User: The binder covers a patch of loops and neighboring helix, rich in lysine and arginine, on an RNA-binding S4 domain-containing protein from Bacillota.

Target: MKKVKIHTPFIKLNQLLKWTNAAESGAAANHMIAEGRVKVNGQPELRKGRKIYPGDTVEVDQAESFLVE

Starting antibody Fv: VH: EVQLVESGGGLVQPDGSLRLSCAVSGYTSSEDNVINWIRQTPGKGLEWVASVDDDGQTYYNPSVKGRITISRDGSKNTFYLQMNSLRAEDTAVYYCAKTEDIGGYEWFGVWGQGTLVTVSS VL: DIQLTQSPSSLSASVGDRVTITCRASKSISHSGRNFLNWYQQKPGRAPKLLIYAASTLQSGVPSRFSGSGSGTHFTLTISSLQPEDFATYYCQQSLDEIPTFGQGTKVEIK

The predicted pose of the binder on its target:
């Protein structure tokens, strides 16, 4: 599990995926989320604008996992 | 000081279309606005409709998705709400509003005067 | 979606009275010790105006007779000594979720 420090009080899910390079672009991030490839705190998340706060965990493709701090 | 002015409201028949505008003034070019459309009916109160964030990403209330589109022009000074397939329940005063924030706490800090949309035959 | 229910829907009070309005959320709107609830005042014919953010933090320029408290799913707005200019409708609003939602409003009438 990677630790990812954000410099804002929260980050939107689509922006997090772009910023961590889990997605190559905003459009790719949006598509990835809409396809159900992303979980937040263990639950599938389909909303690209989901707010991610420190303490939240994001998992992509059951492979890459981030703890946001 | 940021100011918002809505326009484009009026009377429209059911299943009709209408485009609302929100003119934004008083912001600097280094700061993109997060603009929202929020509507209010006398019986149903305030309902968030849509937003465009500082990256240009758009977000919609599921209740209006597919019928309503938010956009901004290339200057980032005017925001639009395109409303199609209008229904009686879309009758409301429509506000544009700017998101403000401190430390991750967000609120709607600057509002326009509102523009009335009436859907009736 | 997070539903907010205010109570009462309306009230009448005299100048000088202490008024308390409650807002109940269908899910907690607290995260990591932070409360994502705002209070707005709306006067007839005007757009809403922010009074309080973060449940209890007074916006600049708002009179100190306004205060907020609460956490989790229960929040209150208190007006300690009601003034004639305080007749308005008051709304709570949550900012935790992607889709912001508002309470149905509380109309405060001054006798």
């Amino acid at each position: 599990m990677k630790k990812v420090k954000i410099h804002t009080p929260f980050i939107k899910l689509n922006q997090l995926l772009k910023w961590t390079n889990a997605a190559e672009s905003g459009a790719a991030a949006n598509h990835m989320i809409a396809e159900g490839r992303v979980k937040v705190n263990g639950q599938p998340e389909l909303r690209k604008g989901r707010k991610i706060y420190p303490g939240d965990t994001v998992e992509v493709d059951q492979a890459e996992s981030f703890l946001v701090e | 000081e940021v100011q918002l002015v809505e326009s484009g409201g009026g009377l429209v028949q059911p299943d009709g279309s209408l485009r609302l505008s929100c003119a934004v003034s008083g912001y600097t070019s280094s700061e993109d606005n997060v603009i929202n459309w929020i509507r209010q009916t006398p019986g149903k109160g305030l309902e968030w409709v849509a937003s465009v964030d500082d990256d240009g990403q758009t977000y919609y209330n599921p209740s209006v998705k597919g019928r309503i589109t938010i956009s901004r022009d290339g200057s980032k000074n005017t925001f639009y709400l395109q409303m199609n397939s209008l229904r009686a329940e879309d009758t409301a005063v429509y506000y544009c509003a700017k998101t403000e924030d401190i430390g991750g706490y967000e609120w709607f800090g600057v509002w326009g005067q509102g523009t009335l949309v009436t859907v009736s035959s | 979606d997070i539903q907010l229910t205010q109570s009462p829907s309306s009230l009448s009070a005299s100048v000088g009275d202490r008024v308390t309005i409650t807002c109940r959320a269908s899910k907690s709107i607290s995260h990591s010790g932070r409360n994502f609830l705002n209070w707005y005042q709306q006067k007839p014919g005007r757009a809403p105006k922010l009074l309080i953010y973060a449940a209890s933090t007074l916006q600049s320029g708002v009179p100190s007779r306004f205060s907020g408290s609460g956490s989790g799913t229960h929040f209150t707005l208190t007006i300690s000594s009601l003034q004639p200019e305080d007749f308005a409708t008051y709304y709570c609003q949550q900012s935790l979720d992607e889709i912001p939602t508002f309470g149905q409003g509380t109309k405060v009438e001054i006798k």

How do they meet?

Model: The structures and outcomes here are all model predictions, and none comes from an experiment. Numbering runs sequentially along each chain, and binder residues are marked heavy or light. Heavy CDR-H2 faces target K12, Q15, N30, K48 and G49, while CDR-H3 reaches F10 and K51. The light chain meets target R47, G49, K51, Y53 and D56. Each step is compared with the working design, the best so far.

User: Do heavy D53->T and heavy G104->I make the binder bind better?

Model: No, it is predicted to bind worse. Heavy D53 forms a salt bridge with target K12, and heavy G104 grazes target P9 and F10. Threonine lacks the charge and isoleucine adds bulk, so either could be responsible, but the variant cannot be placed reliably.

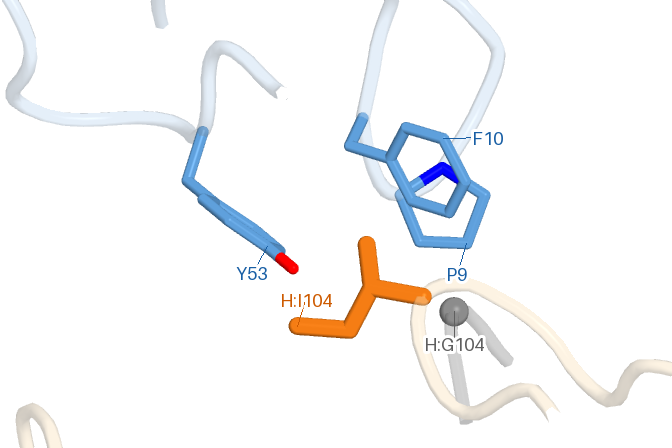
Heavy G104->I near target P9, F10 and Y53, laid onto the earlier pose, with the old side chain gray, the new one orange and target residues blue. Here and below, any dashes link polar atoms that lie close in one sampled model; a bond that most other predictions lack is treated as absent in the text.

User: Do heavy E106->M and light L96->V disrupt association?

Model: Yes, predicted association weakens. Heavy E106 rests against target F10 and pairs with K51, a charge pairing methionine cannot make. Light L96 lies against target Y53 and hydrogen-bonds to it through the backbone. Valine has less reach, though its contacts here are uncertain.

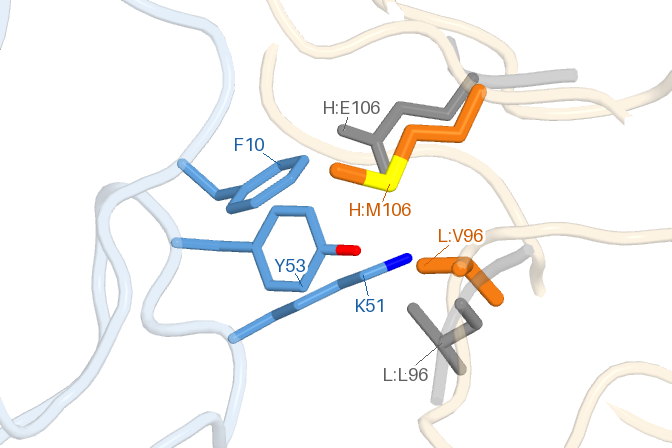
Heavy E106->M and light L96->V with target F10, K51 and Y53.

User: With heavy Q57->E and light L96->Y, does it still hold on as well?

Model: Yes, and far better in the prediction, so this becomes the working design. Heavy E57 in CDR-H2 keeps the hydrogen bond to target N30 and turns the one to K48 into a salt bridge. Light Y96 in CDR-L3 keeps both kinds of contact with target Y53, now offering an aromatic ring. Either mutation may drive the gain.

Elsewhere, heavy D55 gains a salt bridge to target K18, heavy Y59 hydrogen-bonds to target N14, and light H31 trades its bond to target D56 for one to the P54 backbone.

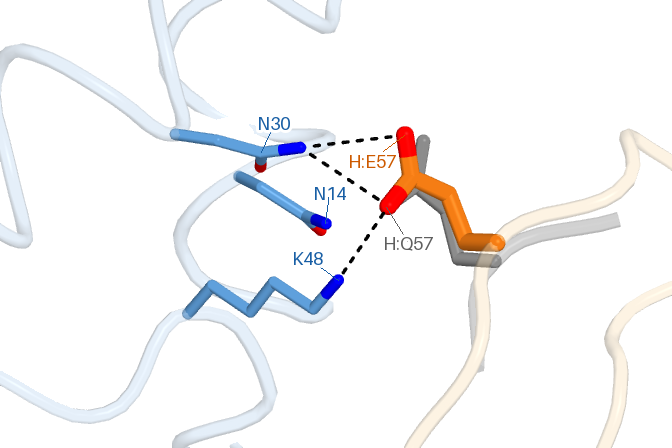
Heavy Q57->E with target N14, N30 and K48.

User: Suppose light F36->H and light E98->K are introduced. What happens?

Model: Binding would probably weaken sharply. Light F36 in CDR-L1 sits against target P9 and Y53, and light E98 against target R47 and G49. Histidine is more polar than phenylalanine, and lysine could be repelled by the arginine. No dependable pose emerges to check either idea.

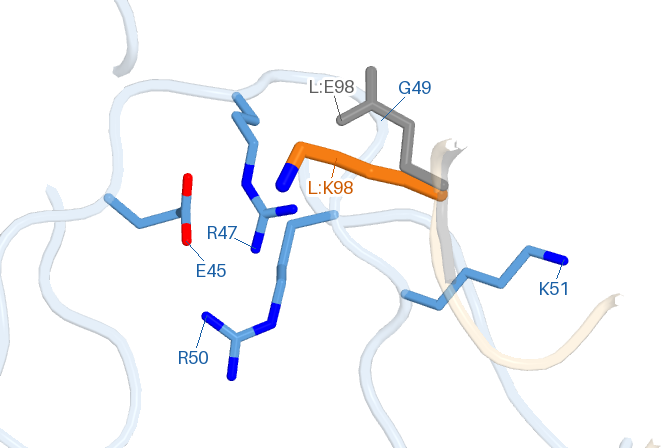
Light E98->K laid onto the earlier pose, near target E45, R47, G49, R50 and K51.

User: After heavy G103->Y and light D97->R, does binding go down?

Model: Yes, predicted binding falls a long way, and the pose changes. Heavy G103 brushes target P9, whereas the tyrosine brushes Y53. Light D97 loses its salt bridge to target R47, and the new arginine lies against Q43. Charge reversal is a plausible cause, as is added bulk in CDR-H3.

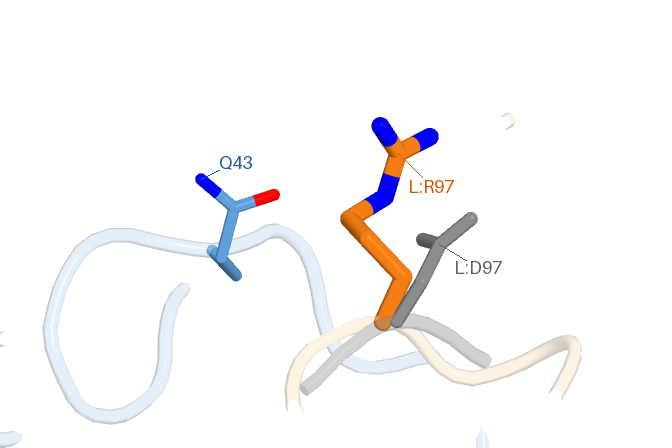
Light D97->R near target Q43, with the old binder laid onto the new pose.

User: Is binding any better with heavy D53->Y and heavy D55->Q?

Model: No, it is predicted to be worse. Heavy Y53 leans on target K12 without the aspartate's salt bridge, and heavy Q55 loses the bridge to target K18 and finds no stable partner. Heavy E57 gains a hydrogen bond to target N14, which apparently cannot offset the lost charges.

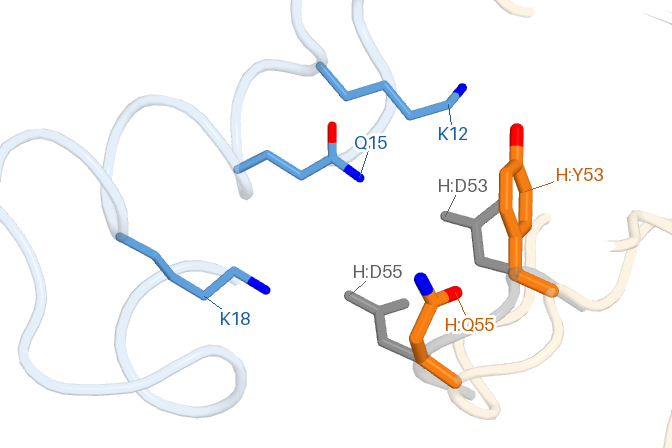
Heavy D53->Y and D55->Q with target K12, Q15 and K18.

User: Would heavy Y59->H with light Y96->I disrupt association?

Model: Yes, severely, according to the model. Heavy Y59 hydrogen-bonds to target N14 and covers K48 and G49, while light Y96 rests on target Y53. Both replacements are smaller and may cover less surface, but the variant's position is too uncertain to say.

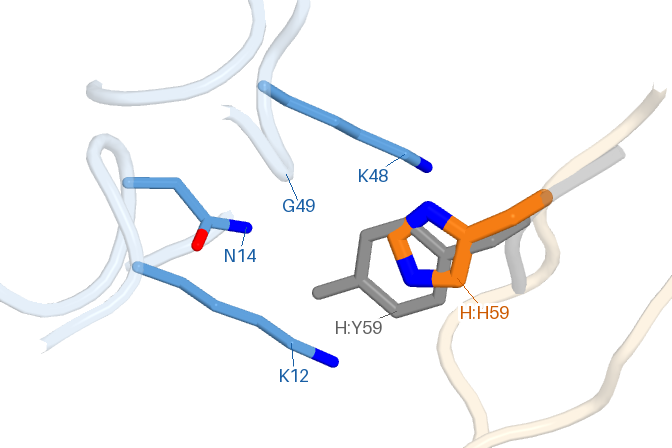
Heavy Y59->H with target K12, N14, K48 and G49.

User: Does the light S95->T variant hold on as well?

Model: Yes, and it is predicted to hold better, so the mutation joins the working design. Both residues hydrogen-bond to target K51 through the backbone, so the contacts don't explain the gain. Threonine's extra methyl might help shape CDR-L3.

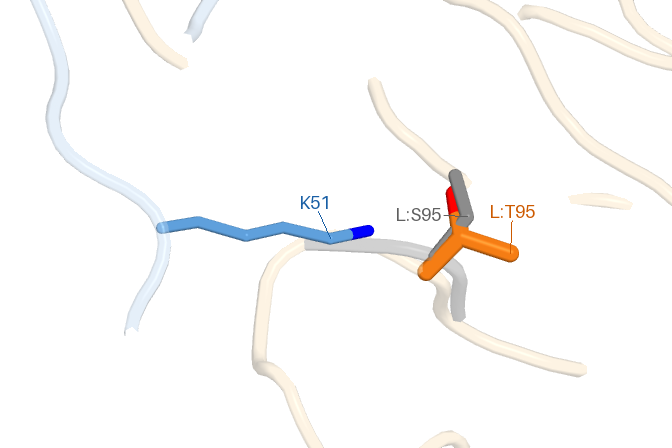
Light S95->T with target K51.

User: What would happen with heavy Y59->M and heavy E106->D?

Model: Expect much weaker binding. Heavy Y59 lies across target K12, K48 and G49 and bonds to N14, but methionine only skims K48 and G49. Aspartate at heavy 106 keeps the charge yet loses the salt bridge to target K51, perhaps because it is shorter. Light F36 gains contact with target F10, without rescuing the design.

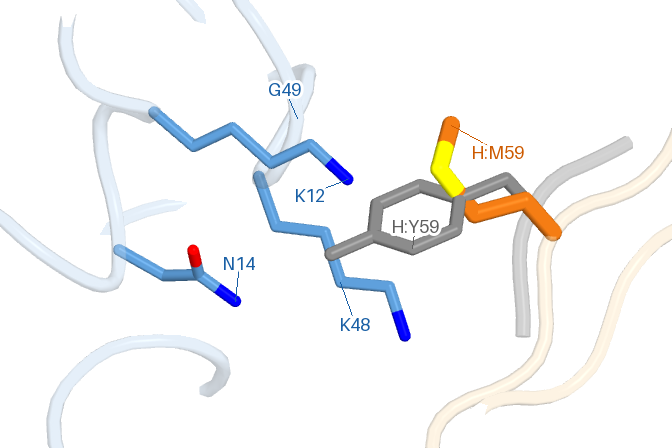
Heavy Y59->M with target K12, N14, K48 and G49.

User: Does binding drop after heavy Y59->M and light Y96->D?

Model: Yes, predicted binding drops steeply. The mutations remove the rings that cover target K12, K48 and G49 on one side and Y53 on the other. A flexible methionine and a small, charged aspartate seem poor substitutes, though the model cannot settle on a placement.

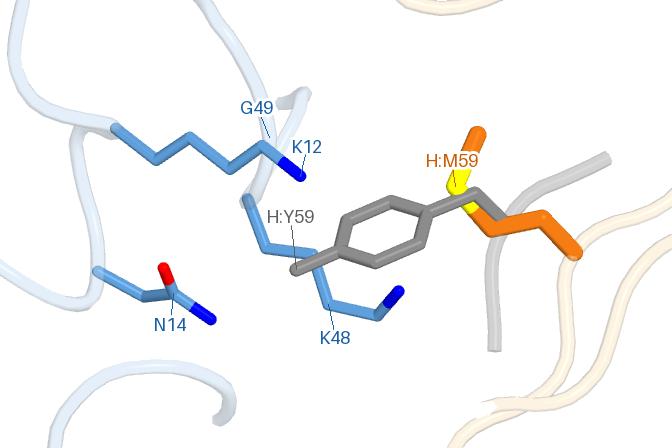
Heavy Y59->M beside target K12, N14, K48 and G49.

User: Do heavy Y59->M and light E98->S improve binding?

Model: No, the prediction is far worse. Of the tyrosine's contacts, heavy M59 keeps just a faint touch on target G49. Light S98 hydrogen-bonds to target R47, where glutamate lay against R47 and G49. Every variant lacking heavy Y59 fares badly, which suggests it matters, but each carries another mutation too.

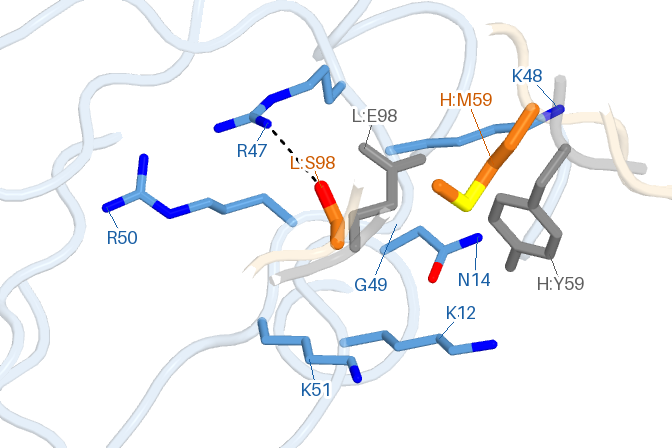
Light E98->S and heavy Y59->M with target K12, N14 and R47 through K51.

User: Is association disrupted by heavy T58->N and light Y96->P?

Model: Yes, strongly in the model, and the binder sits differently. Heavy T58 has a backbone hydrogen bond to target K48, while the asparagine makes no lasting contact. Light P96 leaves target Y53 for Q43. Proline restricts the backbone and lacks an amide hydrogen, so it may upset that part of CDR-L3.

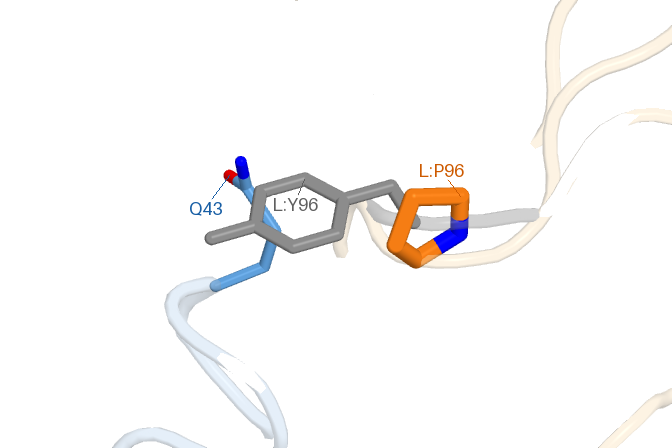
Light Y96->P near target Q43, with the old binder laid onto the new pose.

User: With light F36->Y and light T95->S, does it hold on as well as before?

Model: Yes, and better by prediction, so both carry forward. Light Y36 stays against target Y53 but no longer against P9, and light S95 keeps the backbone bond to target K51. With serine restored, only Y36 separates this design from the weaker one preceding light S95->T. That points to the tyrosine, although its contacts don't show why.

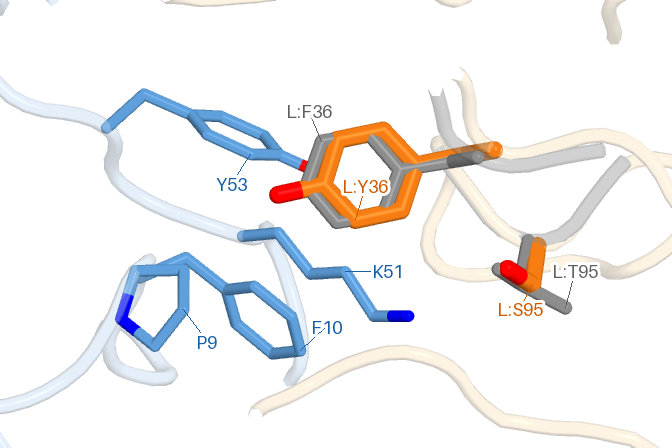
Light F36->Y and T95->S with target P9, F10, K51 and Y53.

User: Suppose heavy T58->D and light E98->D go in. What then?

Model: Binding would likely improve, and both enter the working design. Heavy D58 keeps the backbone bond to target K48 and adds a salt bridge to it. Light D98 retains the bridge to target R47 and the contact with R47 and G49, and now touches R50 too. Short acids seem to suit this basic loop, though their separate shares are unknown.

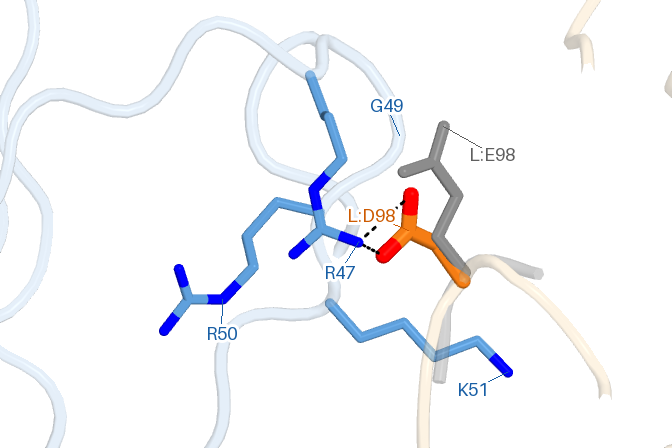
Light E98->D with target R47, G49, R50 and K51.

User: Does binding go down after light Y96->K?

Model: No, predicted binding stays about level, and the working design keeps tyrosine. Lysine preserves the backbone bond to target Y53 and also lies against it, plausibly using its long hydrocarbon stem. A ring therefore appears optional here.

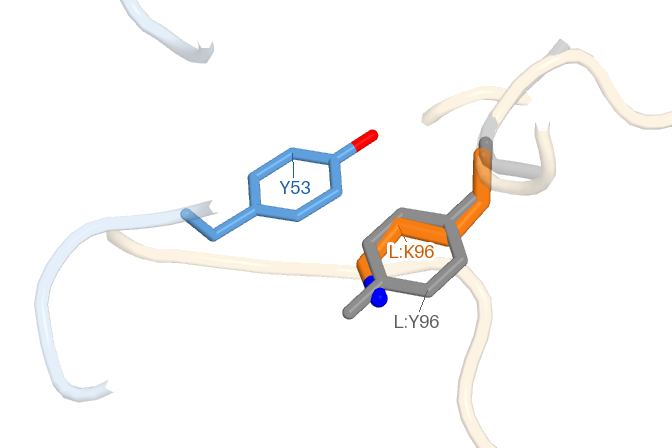
Light Y96->K with target Y53.

User: Do light Y96->L and light D98->E make it bind better?

Model: No, restoring these starting residues is predicted to bind far worse. Light L96 makes the same kinds of contact with target Y53 as tyrosine. Light E98 still pairs with target R47 but loses R50. Such modest changes don't fully explain the drop, and neither mutation can be singled out.

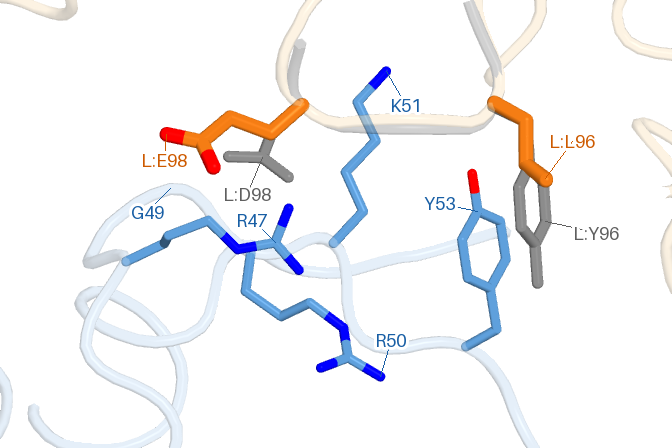
Light D98->E and Y96->L with target R47, G49, R50, K51 and Y53.

User: Does light S95->L disrupt association?

Model: Yes, modelled association weakens. The backbone bond to target K51 survives, so the contacts offer no explanation. Since serine and threonine both do well, this spot may prefer a small side chain with a hydroxyl.

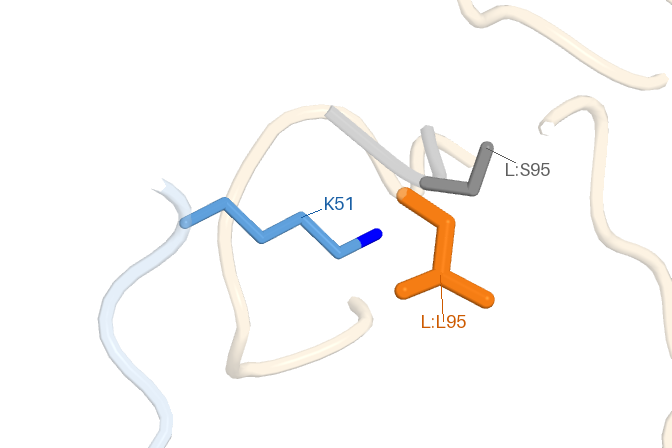
Light S95->L with target K51.

User: Does the heavy E106->W variant still hold on as well?

Model: No, it is predicted to hold far less well. The salt bridge to target K51 disappears, tryptophan finds no consistent contact, and the pose shifts. This mutation comes alone, so the loss belongs to it, probably through missing charge, added bulk or both.

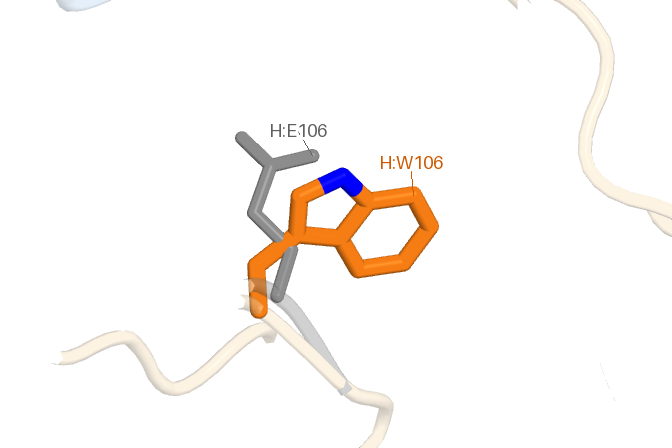
Heavy E106->W, with the old binder laid onto the new pose and no target residue close enough to draw.

User: Which design comes out best?

Model: The one carrying heavy Q57->E and T58->D with light F36->Y, L96->Y and E98->D. It is predicted to bind far better than the start, with a confidently modelled interface.

Final sequence: VH: EVQLVESGGGLVQPDGSLRLSCAVSGYTSSEDNVINWIRQTPGKGLEWVASVDDDGEDYYNPSVKGRITISRDGSKNTFYLQMNSLRAEDTAVYYCAKTEDIGGYEWFGVWGQGTLVTVSS VL: DIQLTQSPSSLSASVGDRVTITCRASKSISHSGRNYLNWYQQKPGRAPKLLIYAASTLQSGVPSRFSGSGSGTHFTLTISSLQPEDFATYYCQQSYDDIPTFGQGTKVEIK

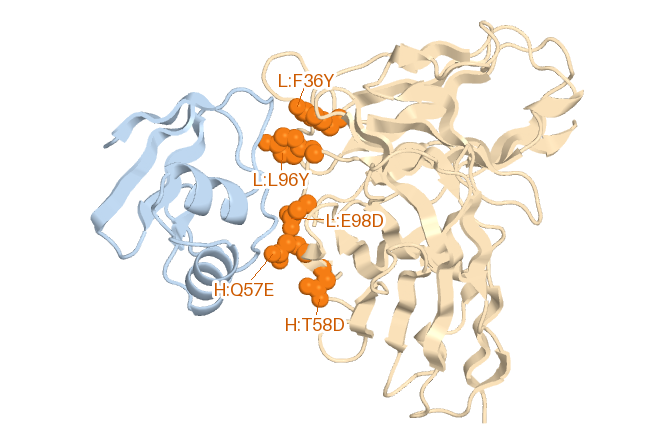
The whole final complex, with the target pale blue, the binder pale orange and side chains that differ from the start as orange spheres.

User: What does this target want from a binder?

Model: The predictions favor acids facing its basic residues: heavy D53 at target K12, heavy E57 and D58 at K48, heavy E106 at K51, and light D97 and D98 at R47. Length seems to matter, with glutamate favored at heavy 106 and aspartate at light 98.

They also favor broad side chains for cover: heavy Y59 over target K12, K48 and G49, and light Y36 and Y96 beside light H31 around target Y53. Lysine serves about equally at light 96. Light 95, bonding to target K51 through the backbone, does best as serine or threonine.

The predictions disfavor tryptophan at heavy 106 and leucine at light 95. On the weaker evidence of paired mutations, they also argue against removing or reversing the acids, replacing heavy Y59, enlarging the CDR-H3 glycines, or putting proline, aspartate or a branched aliphatic residue at light 96.